A proline set in a helix is the most distinctive residue of this site on a bacterial DUF1330 domain-containing protein. Beside that helix run strands bearing both hydrophobic and charged side chains. The binder is a nanobody of 112 residues.

Target sequence: MTALIVIELTVKNGDKLKEYSAQTPAILKKFNGELLIKGKTSQLHDSANLSPAYDTMVVFQFPSKEDASAWYNSPEYQELLGLRDEAMSSTFKLLA

Starting nanobody: EVQLVESGGGLVQAGGSLRLSCVASGIELSPYQMAWYRQPPGNERDWVATIFRDRTSYADSVKGRFTVSRDNAKNTLYLQMNSLEPEDTATYYCWDDWYYIWGQGTLVTVSS

Backbone model:
């Protein structure tokens, strides 16, 4: 069954994002992931009003939940988490 | 190494046309989002046009005059600029939203 990784983010450091983004497309492809959509978001409602409003959403599509999990947990991707967290504030959610 | 190199800028009379090119190396441009921006002298960088897959969008100031397109075989993004006016004078930059990189820019000067 097709799975999605839904990411909400705001960029913190453009140079770190460039460094991260140079490496991540190849890793995504290795696990059969592909970019489904990326866009800027506008807030329509936020009952909680606690966190910074993320301004960007990215959605990756994978052939299966297993592929999506394997991608996220891969050594190649996991080694980038420090760089990712310097580059952006983000949440990652698996929708399967 | 991923690189974007713009070319095609120059001096042109008002009412004229130019075609800018942005050649990518180290990546494939399709299907990723790409954009053109411009920076007028002494001003901030302004969005001009975006292409995502086969969809395009434009800033109001250039609609009907500029056309963004992509040639995947040549790994090249284009900006066709028609009916140029002095207000279009700027350094034009290619932007790759997937790799989060800019090109070095190409200068367009439109004389009256």
């Amino acid at each position: 069954m097709t799975a999605l990784i839904v990411i909400e983010l705001t960029v913190k450091n453009g140079d770190k994002l460039k460094e991260y983004s140079a490496q991540t497309p190849a890793i995504l492809k290795k696990f059969n992931g592909e970019l489904l959509i990326k866009g800027k978001t506008s807030q329509l409602h936020d009952s909680a009003n606690l966190s910074p409003a993320y301004d960007t959403m990215v959605v990756f599509q994978f052939p299966s939940k297993e592929d999506a999990s394997a991608w996220y947990n891969s050594p190649e991707y996991q080694e980038l988490l420090g760089l990712r967290d310097e580059a952006m504030s983000s949440t990652f959610k698996l929708l399967a | 190494e991923v690189q974007l190199v713009e070319s095609g800028g120059g001096l042109v009379q008002a009412g004229g046309s130019l075609r800018l090119s942005c050649v990518a190396s180290g990546i494939e441009l399709s299907p990723y989002q790409m954009a053109w921006y411009r920076q007028p002298p002494g001003n901030e960088r302004d969005w001009v046009a975006t292409i995502f897959r086969d969809r395009t969008s434009y800033a109001d100031s250039v609609k009907g005059r500029f056309t963004v397109s992509r040639d995947n075989a040549k790994n090249t993004l284009y900006l066709q600029m028609n009916s140029l006016e002095p207000e279009d004078t700027a350094t034009y930059y290619c932007w790759d939203d997937w790799y989060y990189i800019w090109g070095q820019g190409t200068l367009v000067t439109v004389s009256s």

Every structure and every effect on binding described here is computed, not measured. Residues are numbered sequentially along each chain rather than by an antibody scheme.

Carrying Arg53→Lys/Tyr99→Ile, the nanobody is predicted to be a stronger binder than the starting design, which has no reliable placement on the target. In CDR2, Lys53 forms a salt bridge with the target's Glu34 and a hydrogen bond to the backbone of its Leu35. In CDR3, Ile99 rests against the target's Ser21 and Ala22. The binder now engages both strand and helix, though neither substitution can be credited alone. Both are carried forward.

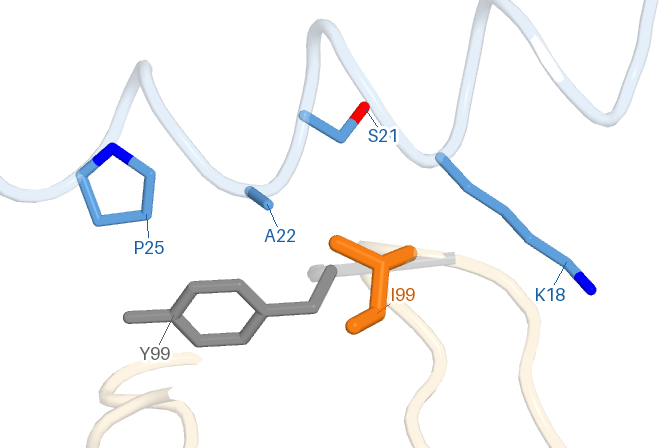
Tyr99→Ile, with the old side chain in gray, the new one in orange, and target residues Lys18, Ser21, Ala22 and Pro25 in blue. Each close-up shows one of several predicted models, with close polar atoms joined by dashes; the text goes by what most predictions agree on, which may be fewer bonds.

Tyr32→Lys/Phe52→Ala renders the binder far less potent in predicted binding than the best design so far. Tyr32 in CDR1 lies against the target's Pro25 and Leu35, and Phe52 in CDR2 against its Leu35 and Leu36. The variant has no dependable pose, perhaps because a charge and a methyl group cover this nonpolar patch poorly.

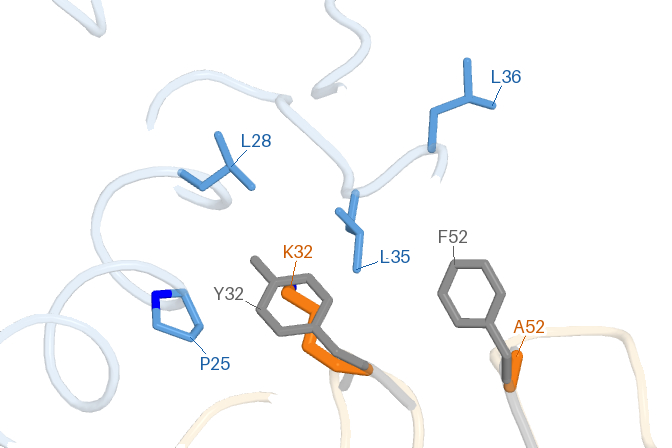
Tyr32→Lys/Phe52→Ala, laid onto the earlier design's pose beside target Pro25, Leu28, Leu35 and Leu36.

Against the best design so far, Ile27→Thr/Asp97→Pro is predicted to leave the nanobody a much poorer binder, with no clear placement. Ile27 in CDR1 only grazes the target's Ala22, while Asp97 in CDR3 hydrogen-bonds through its backbone to the target's Lys38. Proline restricts backbone geometry and may distort that loop, although its effect is not isolated.

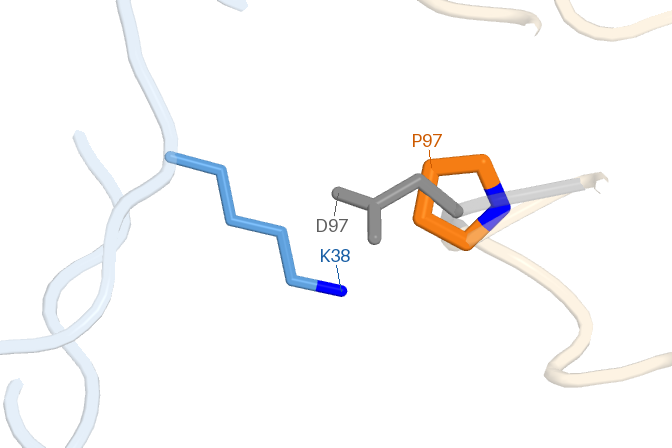
Asp97→Pro, overlaid on the earlier pose with target Lys38.

Predicted binding with Pro31→Gln/Tyr32→Phe improves. In CDR1, Gln31 keeps proline's contact with the target's Pro25 and adds a hydrogen bond to that residue's backbone. Phe32, lacking tyrosine's hydroxyl, still meets the target's Pro25 and Leu35 and now reaches Leu28, a plausible match of nonpolar surfaces.

CDR3 adjusts too. Tyr100 gains contact with the target's Lys18, Trp98 and Ile99 stop packing against its Ser21, and Trp98 now bonds to that serine through its own backbone instead of the serine's. This variant becomes the best design so far.

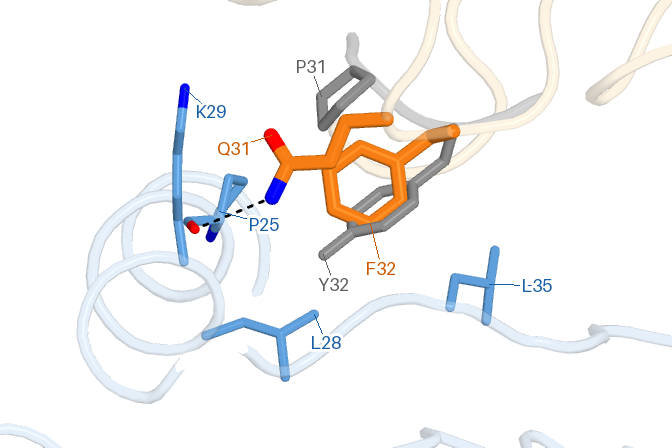
Pro31→Gln/Tyr32→Phe with target Pro25, Leu28, Lys29 and Leu35.

If Glu28→Asp/Lys53→Val is engineered into this binder, the target is expected to find it a far looser partner. Glu28 in CDR1 forms a salt bridge with the target's Lys29, and Lys53 bonds to the backbone of its Leu35. Aspartate has less reach and valine's side chain cannot donate a hydrogen bond, so either may explain why no convincing pose remains.

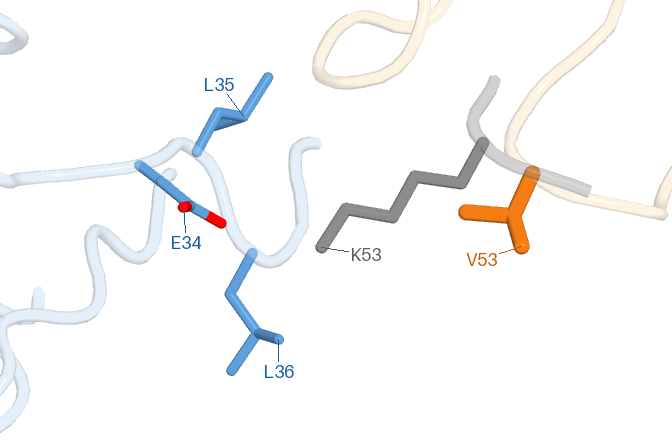
Lys53→Val with target Glu34, Leu35 and Leu36.

Carrying Gln31→Phe/Phe52→Trp, the nanobody is modelled as a weaker binder than the best design so far. Phe31 gives up glutamine's hydrogen bond and spreads over the target's Pro25, Leu28, Glu34 and Leu35, while Trp52 keeps Leu35 but loses Leu36. The binder's Trp98 and Ile99 regain contacts with target Ser21, yet its Phe32 leaves Pro25 and Leu35, and its Asp97 loses a salt bridge to Lys38. The larger rings seem to displace existing contacts as they make new ones.

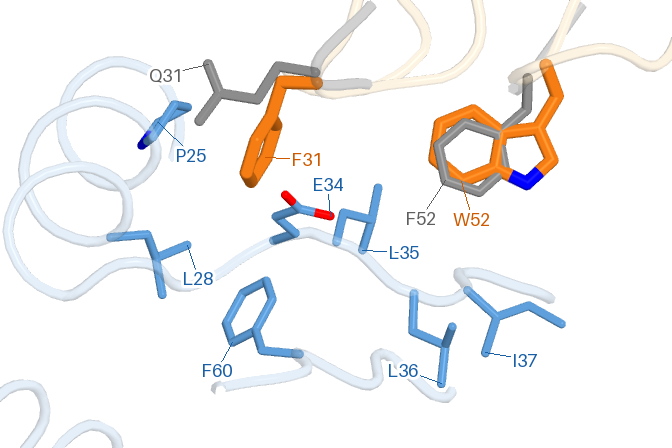
Gln31→Phe/Phe52→Trp with target Pro25, Leu28, Glu34, Leu35 and Leu36.

Phe32→Tyr/Tyr100→Phe is predicted to render the binder much less potent at binding, without a settled pose. Tyr100 lies along the target's Leu17, Lys18 and Ser21 and hydrogen-bonds to its Lys38, a bond that phenylalanine's side chain cannot make. Since an earlier design docks with Tyr32, the hydroxyl lost at position 100 is the likelier cause.

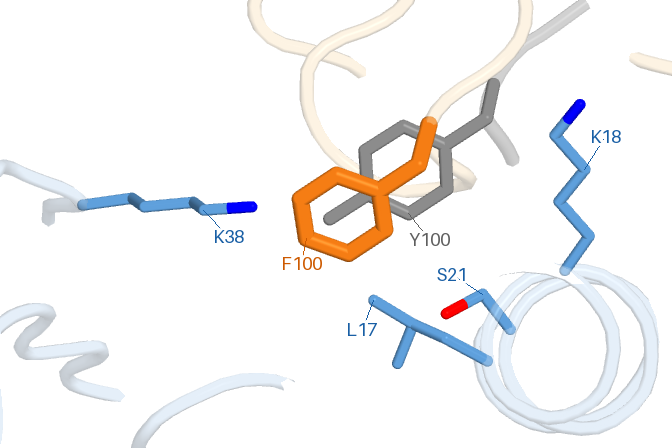
Tyr100→Phe with target Leu17, Lys18, Ser21 and Lys38.

Against the best design so far, Glu28→Trp/Phe52→Glu is predicted to leave a far poorer binder. One substitution removes the charge that pairs with the target's Lys29, and the other puts a carboxylate where a ring covers its Leu35 and Leu36. Burying a charge against leucines is costly, which may help explain why the variant cannot be placed reliably.

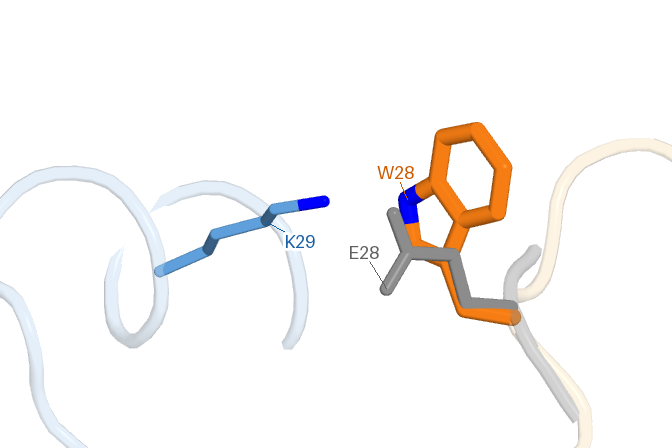
Glu28→Trp, laid onto the earlier pose with target Lys29.

Computed binding with Phe52→Ile/Ile99→Met/Tyr100→Trp worsens sharply, and the pose becomes uncertain. Isoleucine offers the target's Leu35 and Leu36 no flat ring, methionine brings a more flexible chain to its Ala22, and tryptophan lacks tyrosine's hydroxyl for its Lys38. Hydrophobic character alone is apparently not enough across these positions.

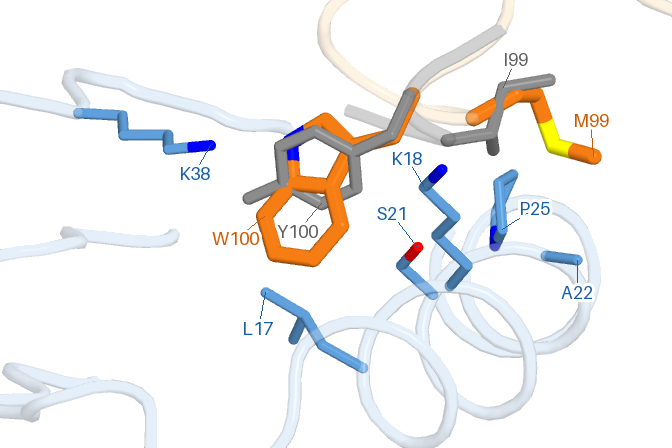
Ile99→Met/Tyr100→Trp, overlaid on the earlier pose with target Leu17, Lys18, Ser21, Ala22 and Lys38.

If Gln31→Leu/Phe32→Trp/Ile99→Tyr is engineered into the binder, the target is predicted to find it a tighter partner. Tyr99 covers the target's Pro25 as well as the Ala22 that isoleucine reaches, and Trp32 holds its Pro25 and Leu35, though no longer Leu28. Leu31 loses the bond to Pro25 and merely brushes Leu35. Elsewhere, the binder's Glu28 loses its salt bridge, and Trp98 returns to packing against target Ser21 and bonding to that residue's backbone.

Aromatic rings pack well against proline, which may outweigh the lost polar contacts. Tyr99 is also the starting residue, so its earlier removal in a successful pair was no proof against it. All three substitutions enter the best design so far.

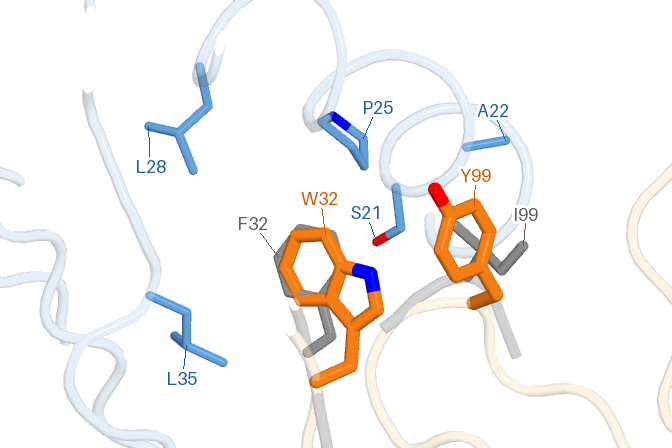
Phe32→Trp/Ile99→Tyr with target Ser21, Ala22, Pro25, Leu28 and Leu35.

Carrying Trp32→Thr/Arg55→Trp, the nanobody is expected to be a much weaker binder, with no trustworthy pose. Threonine is probably too small to span the target's Pro25 and Leu35 as Trp32 does. Arg55 in CDR2 only skims the target's Leu36 and Ile37, and a bulky ring there does not rescue the variant.

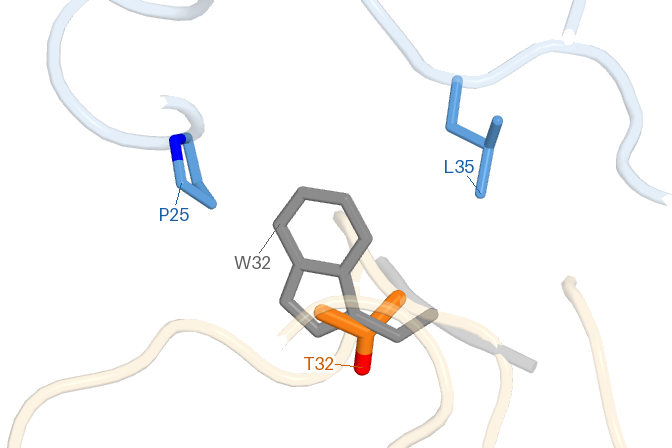
Trp32→Thr with target Pro25 and Leu35.

Phe52→His/Tyr100→Gln renders the binder far less potent in modelled binding and leaves its placement unresolved. Histidine is a more polar partner for the target's Leu35 and Leu36. Glutamine can form hydrogen bonds, but has no ring to lay along the target's Leu17, Lys18 and Ser21. Packing plausibly suffers at both positions.

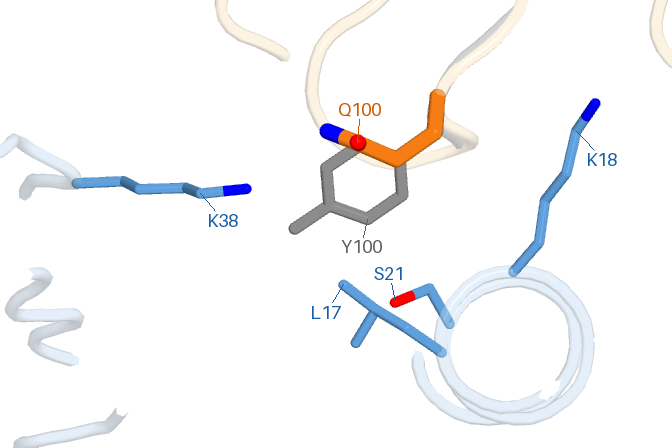
Tyr100→Gln, laid onto the earlier pose with target Leu17, Lys18, Ser21 and Lys38.

Against the best design so far, Phe52→Tyr/Tyr99→Trp/Ile101→Phe is predicted to leave a much poorer binder. Each side chain grows: Phe52 beside the target's leucines, Tyr99 over its Ala22 and Pro25, and Ile101, in CDR3, at the edge of its Lys18. Crowding is possible, but without a credible pose the contacts cannot identify the cause.

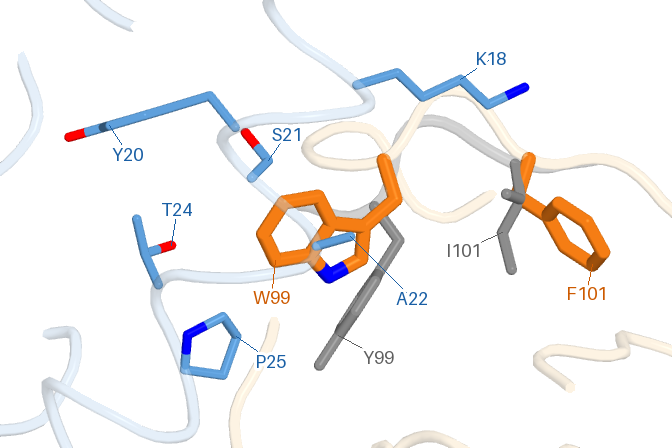
Tyr99→Trp/Ile101→Phe, overlaid on the earlier pose with target Lys18, Ser21, Ala22 and Pro25.

Predicted binding with Asp97→Ser/Tyr99→Trp/Tyr100→Phe worsens greatly, and no firm pose emerges. Asp97 holds the target's Lys38 by a salt bridge, and Tyr100 holds it by a hydrogen bond. Removing both carboxylate and hydroxyl may leave that lysine poorly paired, though the larger ring at binder position 99 could also contribute.

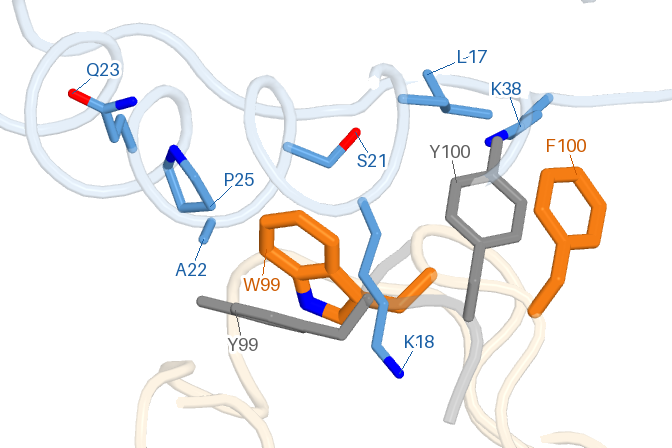
Tyr99→Trp/Tyr100→Phe with target Leu17, Lys18, Ser21, Ala22, Pro25 and Lys38.

If Gln33→Tyr/Phe52→Asp is engineered into the binder, the target is expected to find it a much looser partner. Gln33 in CDR1 makes only glancing contact with the target's Lys38, whereas Phe52 covers its Leu35 and Leu36. As in the variant with glutamate there, a charge facing leucines is a plausible reason for the loss of a defined pose.

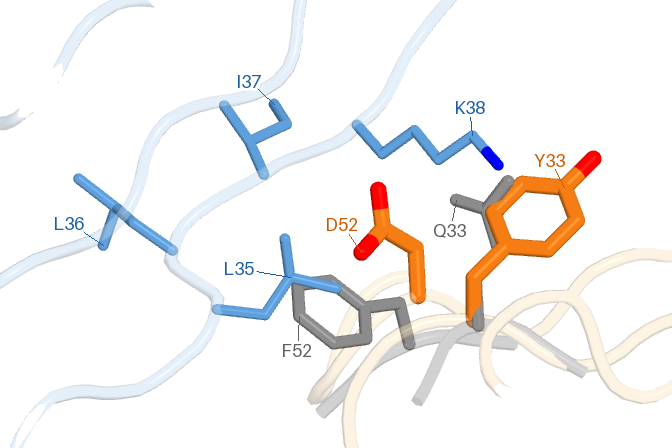
Gln33→Tyr/Phe52→Asp, laid onto the earlier pose with target Leu35, Leu36, Ile37 and Lys38.

Carrying Lys53→Val/Arg55→Ile/Tyr100→Trp, the nanobody is predicted to be a far weaker binder than the best design so far, and it does not dock convincingly. Arg55 is peripheral, but Lys53 bonds to the backbone of the target's Leu35, and Tyr100 to its Lys18 and Lys38. Disturbing anchors in CDR2 and CDR3 together may account for the result.

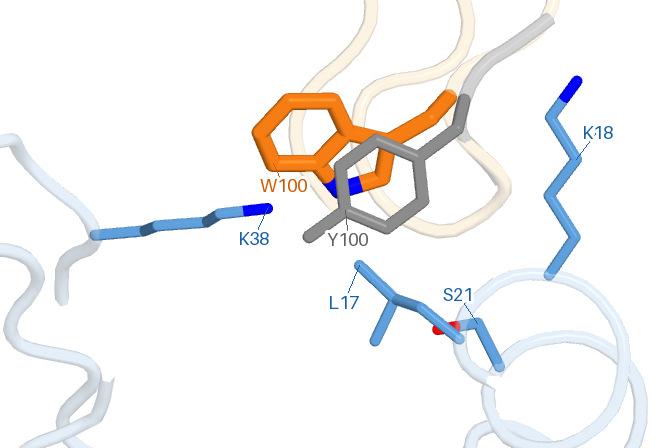
Tyr100→Trp with target Leu17, Lys18, Ser21 and Lys38.

The best design overall is the one produced by Gln31→Leu/Phe32→Trp/Ile99→Tyr, which differs from the start by Pro31→Leu/Tyr32→Trp/Arg53→Lys. Its predicted binding is far better than the starting nanobody's, and its interface is modelled with moderate confidence.

Final sequence: EVQLVESGGGLVQAGGSLRLSCVASGIELSLWQMAWYRQPPGNERDWVATIFKDRTSYADSVKGRFTVSRDNAKNTLYLQMNSLEPEDTATYYCWDDWYYIWGQGTLVTVSS

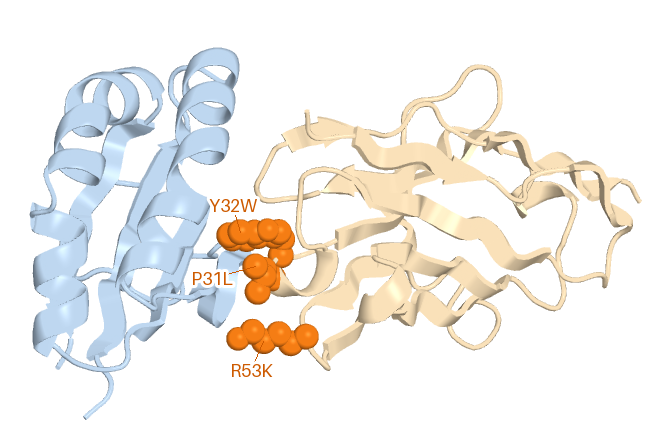
The whole final complex, with the target in pale blue, the binder in pale orange, and side chains that differ from the start as orange spheres.

For this target, the predictions favor aromatic cover of the nonpolar surface: the binder's Trp32 across Pro25 and Leu35, its Phe52 on Leu35 and Leu36, and its Tyr99 on Ala22 and Pro25. Position 32 also accommodates phenylalanine or tyrosine, and position 99 isoleucine. The binder's Trp98, never substituted, spans helix and strands, touching the target's Ser21, Pro25, Leu35, Lys38, Val58 and Phe60 and hydrogen-bonding to Ser21 and Thr24. Around these rings, the favored polar anchors are Lys53 for the target's Leu35 backbone, and the Asp97 carboxylate and Tyr100 hydroxyl for its Lys38.

The predictions disfavor small or charged side chains at binder positions 32 and 52, valine at 53 and tryptophan at 99. Every variant that replaces Phe52, Asp97 or Tyr100 fares worse, even when the replacement is a similar ring. Because the substitutions always come in groups, these preferences remain inferences.